Side-chain changes in a minibinder for a transposase zinc-ribbon protein

Our target is a transposase zinc-ribbon domain-containing protein from Eubacteriales.

Target sequence: MDTAEMVVDLNELDQDAVIECPYCHKGKTYSYGARGKESCSCYNCKRLVLWDFDRMKAYKARAKKFVR

Starting binder sequence: MHVMRELREILRQARFTLKNALNYSDEQRRIAKELIDNIIFVLKEGLSKEVLKEAIERASEIAQRLFRAGAYLMYNLGVEFYKTIKKAYNQ

Predicted complex (target, then binder):
Amino acid sequence: MDTAEMVVDLNELDQDAVIECPYCHKGKTYSYGARGKESCSCYNCKRLVLWDFDRMKAYKARAKKFVR
Amino acid sequence: MHVMRELREILRQARFTLKNALNYSDEQRRIAKELIDNIIFVLKEGLSKEVLKEAIERASEIAQRLFRAGAYLMYNLGVEFYKTIKKAYNQ
């Protein structure tokens, strides 16, 4: 039995949120049904951000060092 | 018209995101490059109805592939691109 993959209808997709960089408040991403979390530097201030699409928020992020 | 400025900004953000997103897979990066190439295509060829129609079809397909691959930062930029050129097409 064939299960059709869900197709996103871009014509009817509304913007969920505008998520701002927690450091500079100028770098933004617009969310259109995005999910999960992604770490990427802010394009405006270059600092590392955790973009959390589940909570519709961005958090200050730091690489953890593992010191032995 | 400000469409070209918007497209250049989307391109700038897409290139930055591809370079700086942590943990994107090779597949996610490959699809993201397709988005970037489609934006460049429009910027180079212009905003004729023919160019926009072709780019809109590609943009829709690429955005869906980004969503399915879980590359959501790039997916969101793909939707911004789609909406921007769709608006220009319908103006």

Every structure here is predicted, and every shift in binding is a computer model's estimate rather than a measurement.

We begin with tyrosine in place of the binder's Leu73 and phenylalanine in place of Val79, both in helix 4. Predicted affinity falls steeply. Leu73 nestles among the target's Thr29, Glu38, Cys40, Trp51 and Phe53, while Val79 meets target Leu13 and Tyr32. The mutant cannot be placed reliably on the target. Perhaps the rings are too bulky, though we cannot blame either alone. The start remains our parent sequence.

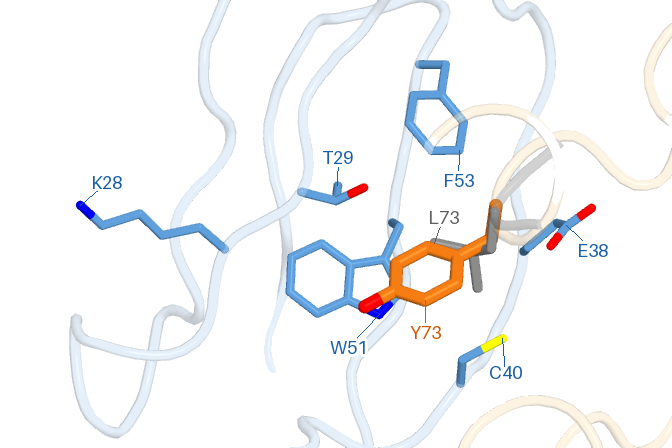
Tyrosine (new, orange) in place of Leu73 (old, gray), with target residues including Glu38, Trp51 and Phe53 in blue. Only one of the repeated predictions is pictured each time, with dashes for its possible hydrogen bonds; a bond that most other predictions lack is treated as absent in the text.

With alanine in place of Ser60, in helix 3, computed binding holds steady. Either small side chain only grazes target Leu10, and we keep serine.

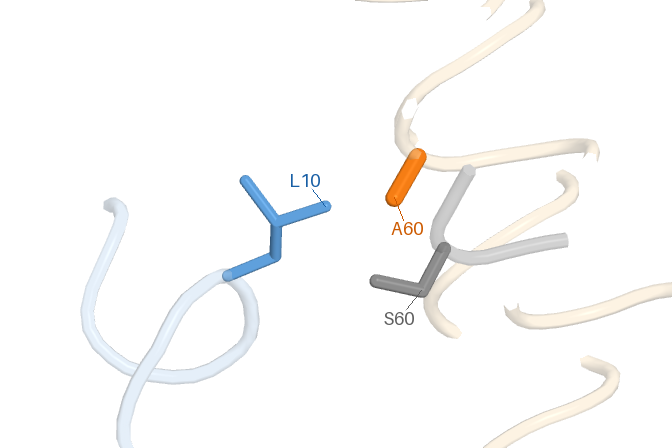
Alanine in place of Ser60, beside target Leu10.

Isoleucine in place of Tyr82, in helix 4, comes out level in the prediction. Tyrosine rests on target Leu10 and hydrogen-bonds to Asn11. Isoleucine makes no lasting contact, and the binder's Val79 also loses touch with target Leu13. These contacts seem dispensable, but the parent sequence stands.

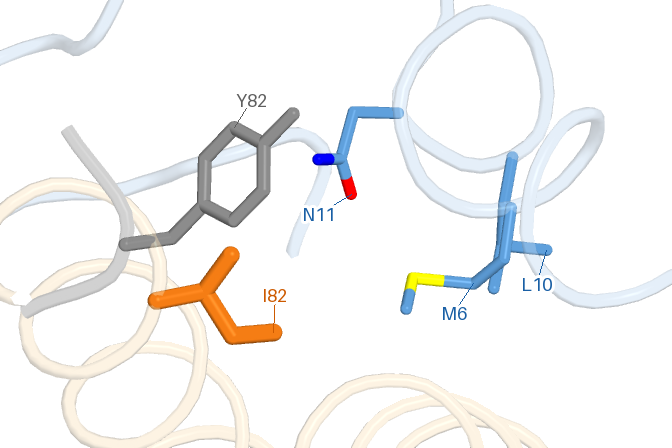
Isoleucine in place of Tyr82, near target Met6, Leu10 and Asn11.

Now take histidine in place of Phe16, aspartate in place of Asn23 and asparagine in place of Gln64. The result is a predicted gain. In helix 1, histidine keeps phenylalanine's contacts with target Ser41, Cys42, Tyr43 and Lys46, and its polar ring adds hydrogen bonds to the side chain and backbone of Ser41. In helix 3, where glutamine only brushes target Val7, the shorter asparagine settles against it and hydrogen-bonds to the backbone of Val8. The binder's loop residue 23 goes from no stable contact to skimming target Ser39. The new hydrogen bonds plausibly explain the gain, but no change is tested alone. All three carry forward.

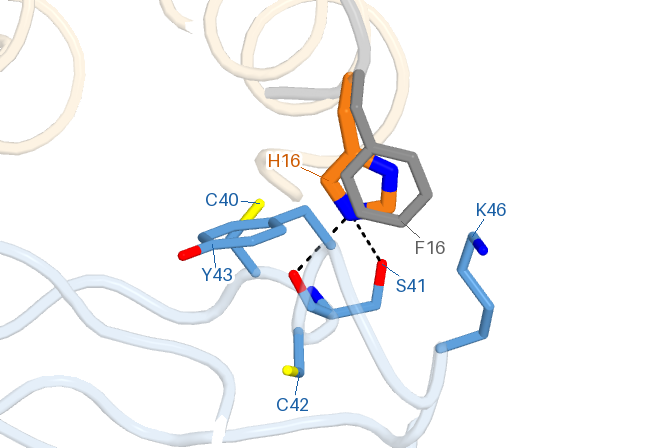
Histidine in place of Phe16, with target Ser41, Cys42, Tyr43 and Lys46.

A mutant with valine in place of Phe67 and tryptophan in place of Glu80 underperforms the new parent sequence in silico. In helix 3, Phe67's faint touch on target Gly33 disappears. In helix 4, Glu80 lies against target Tyr30 and Tyr32, whereas tryptophan finds no steady partner. That looks like the greater sacrifice, though the two are not separated. Neither change is kept.

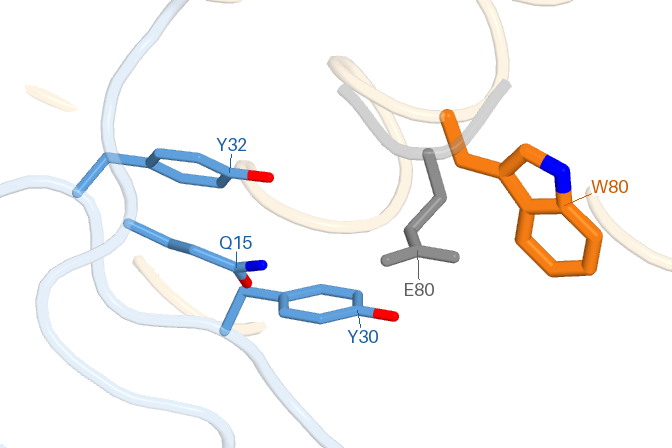
Tryptophan in place of Glu80, near target Gln15, Tyr30 and Tyr32.

Put aspartate in place of Asn76, in helix 4, and computed binding goes down. Both sit against target Tyr30, Ser31 and Tyr32, but asparagine hydrogen-bonds to the backbones of both tyrosines, and aspartate only to that of Tyr32. An amide can donate a hydrogen bond and a charged carboxylate cannot, which probably matters here. New contacts elsewhere, with target Val8, Leu10 and Asn11, do not compensate, so asparagine stays.

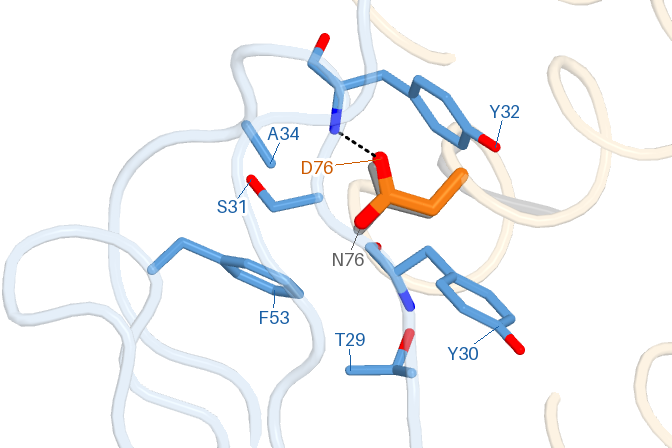
Aspartate in place of Asn76, with target Tyr30, Ser31 and Tyr32.

Isoleucine in place of Glu80 leaves predicted affinity about the same. Like glutamate, it leans on target Tyr30 and Tyr32, suggesting that the charge is not essential. Meanwhile, binder Arg12 picks up target Tyr43, and binder His16 lets go of target Cys42. We retain glutamate.

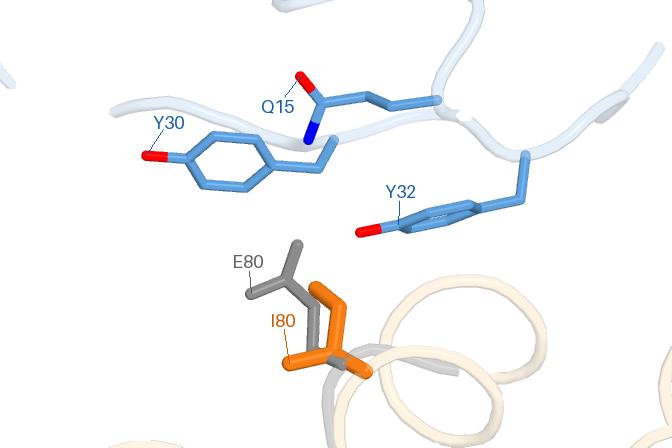
Isoleucine in place of Glu80, near target Gln15, Tyr30 and Tyr32.

Arginine in place of Phe67 comes out ahead in the prediction. Where the ring hardly reaches target Gly33, the long, flexible arginine lies against target Val8, so reach may be its advantage. This change stands alone and earns the credit. It joins the parent sequence.

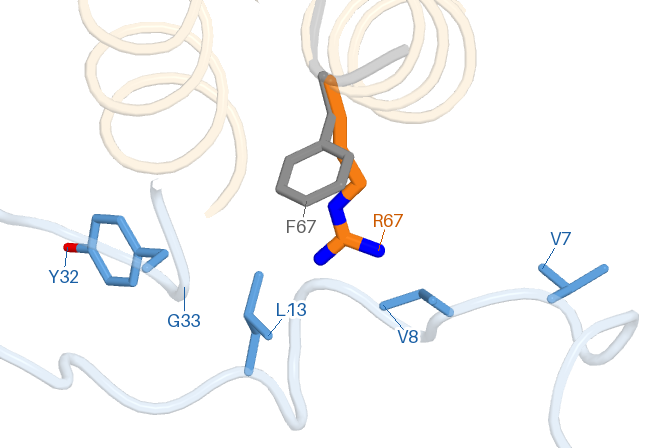
Arginine in place of Phe67, with target Val7, Val8 and Gly33.

With glutamate in place of Ile40 and phenylalanine in place of Tyr75, predicted affinity rises. Position 40, in helix 2, has no regular target contact either way. In helix 4, Tyr75 touches target Tyr32 and hydrogen-bonds to its backbone. Phenylalanine gives up that bond but contacts both Tyr32 and Leu13, while binder Val79 loses its contact with that leucine. A nonpolar ring may suit this patch better, although Glu40 could contribute indirectly. We carry both forward.

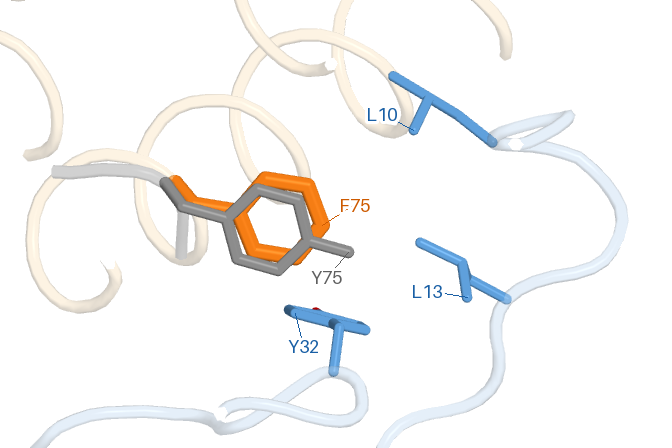
Phenylalanine in place of Tyr75, with target Leu10, Leu13 and Tyr32.

Next comes serine in place of Met1, at the binder's amino terminus, and computed binding goes up. Neither residue engages the target consistently, so the contacts do not explain it. Serine enters the parent sequence.

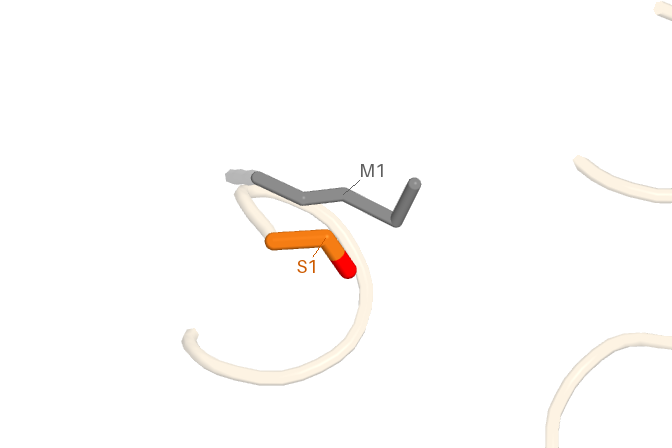
Serine in place of Met1, with no target residue near enough to show.

Serine in place of Ala21, leucine in place of Asn38 and phenylalanine in place of Tyr72 together tie with the parent sequence in silico. Loop position 21 still touches target Cys40, and position 38, in helix 2, stays out of the interface. In helix 4, phenylalanine preserves the contacts with target Ala34, Arg35 and Phe53 and the backbone hydrogen bond to Glu38. Binder Gln13 gains a hydrogen bond to target Tyr43, with no net benefit. None of the changes is adopted.

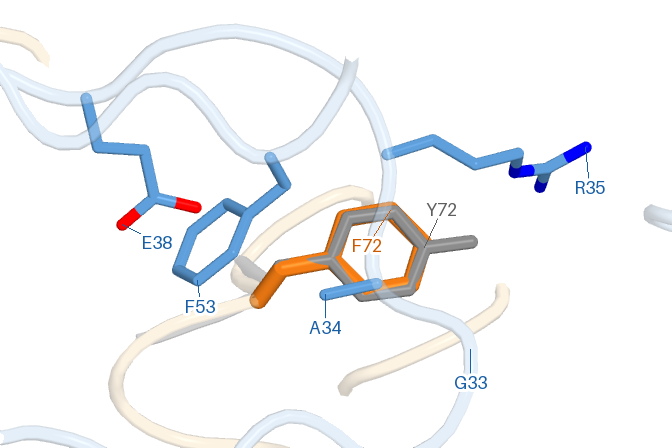
Phenylalanine in place of Tyr72, with target Ala34, Arg35, Glu38 and Phe53.

What about threonine in place of Tyr72? Computed binding is essentially unchanged. Threonine still meets target Ala34 and Phe53 and bonds through its backbone to Glu38, but trades packing against Arg35 for a hydrogen bond to that residue's backbone. Binder Phe75 also reaches target Ala34. These additions may offset the missing ring. Tyrosine stays.

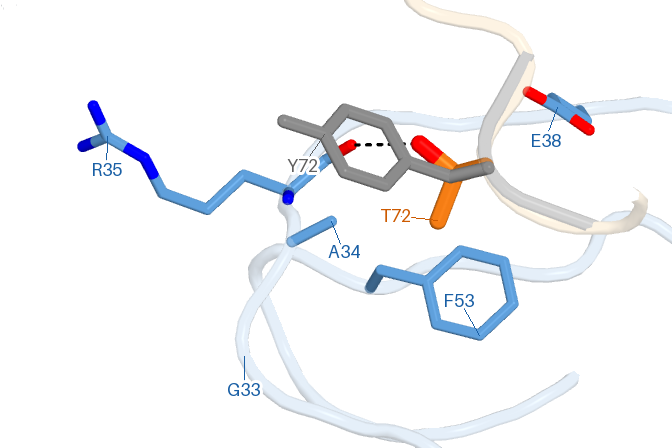
Threonine in place of Tyr72, with target Ala34, Arg35, Glu38 and Phe53.

Lysine in place of Leu22 brings neither a predicted gain nor a loss. Either loop residue rests against target Ser39 and Leu48 and shares a backbone-to-backbone hydrogen bond with Ser39. Lysine's long carbon stem presumably stands in for leucine, which we keep.

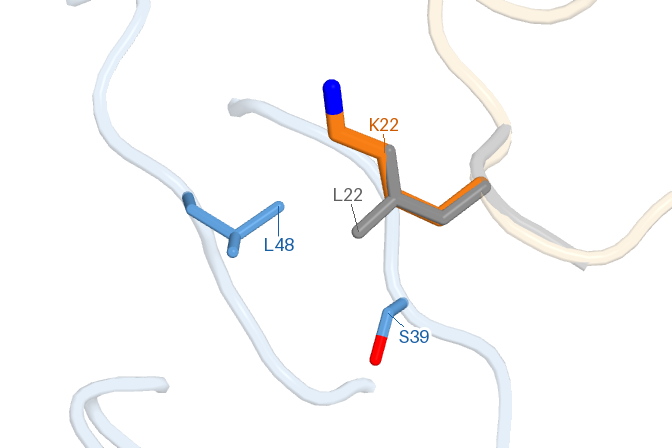
Lysine in place of Leu22, beside target Ser39 and Leu48.

Glutamate in place of His16, paired with tyrosine in place of Arg68, comes out behind in the prediction. Glutamate loses the hydrogen bonds to target Ser41 and holds on only to Tyr43. In helix 3, Arg68's glancing contact with target Ala4 and Val7 vanishes. Elsewhere, binder Asn20 now meets target Ser41, but binder Ala21 and Leu22 lose their packing against target Cys40 and Ser39. Binder Arg67 also loses a hydrogen bond it makes in this parent sequence to the backbone of target Thr3. Removing histidine is the likelier cause, though it is not isolated. Both changes are dropped.

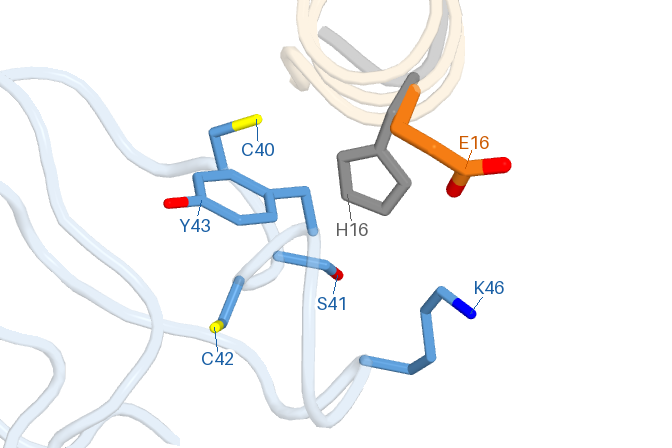
Glutamate in place of His16, with target Ser41, Cys42, Tyr43 and Lys46.

With glutamine in place of Ala21, predicted affinity scarcely moves. This loop position keeps its contact with target Cys40 and adds a hydrogen bond to Glu38, while binder Asp23 bonds to the backbone of target Ser39. Such bonds may merely replace those made with water. Alanine remains.

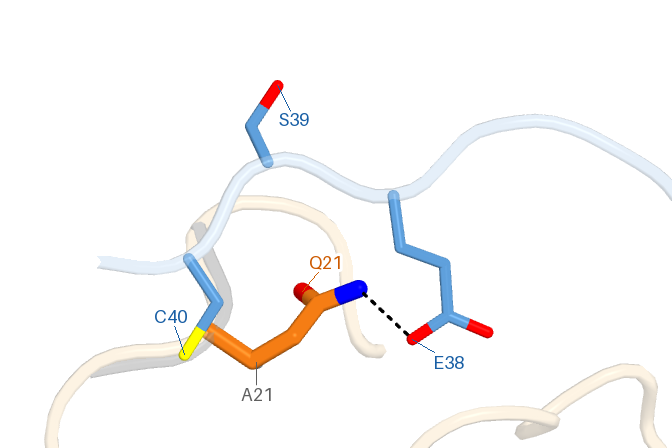
Glutamine in place of Ala21, with target Glu38, Ser39 and Cys40.

Tyrosine in place of Gly70, in the loop before helix 4, matches the parent sequence in silico. Glycine skims target Glu38, and the much larger tyrosine adds only a light touch on Ala4. We keep glycine.

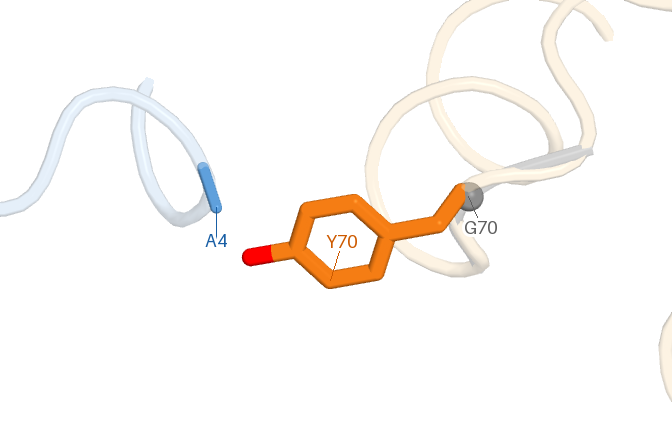
Tyrosine in place of Gly70, near target Ala4.

The best design therefore carries Ser1, His16, Asp23, Glu40, Asn64, Arg67 and Phe75. It comes out far ahead of the start in the prediction, with a confidently modelled interface.

Best binder sequence: SHVMRELREILRQARHTLKNALDYSDEQRRIAKELIDNIEFVLKEGLSKEVLKEAIERASEIANRLRRAGAYLMFNLGVEFYKTIKKAYNQ

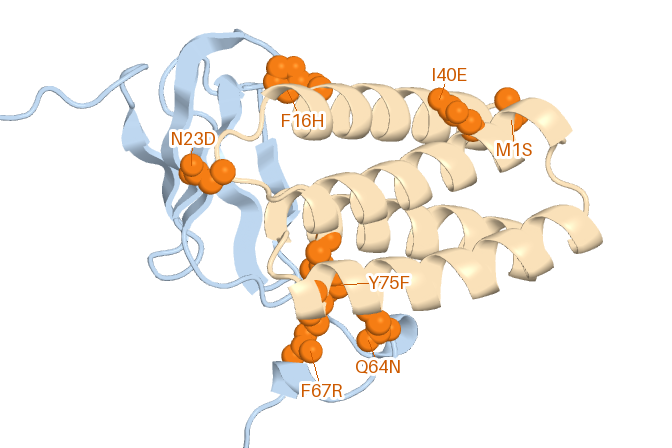
The whole complex, with the target pale blue, the binder pale orange and side chains that differ from the start as orange spheres.

So what does this target want? Along the binder's helix 4, the predictions favor leucine at 73 against target Trp51 and Phe53, and a neutral amide at 76 for the backbones of target Tyr30 and Tyr32. Around those tyrosines go phenylalanine at 75, favored alongside Glu40, a compact valine at 79, and glutamate or isoleucine at 80. On the flanking helices, the favored combination offers hydrogen bonds: histidine at 16 to target Ser41, asparagine at 64 to target Val8 and arginine at 67 to target Thr3. Binder positions 21, 22, 72 and 82 tolerate the alternatives tried.

The predictions disfavor aspartate at 76. They also go against aromatic rings at 73 and 79, tryptophan at 80 with valine at 67, and glutamate at 16 with tyrosine at 68, each judged only as a pair.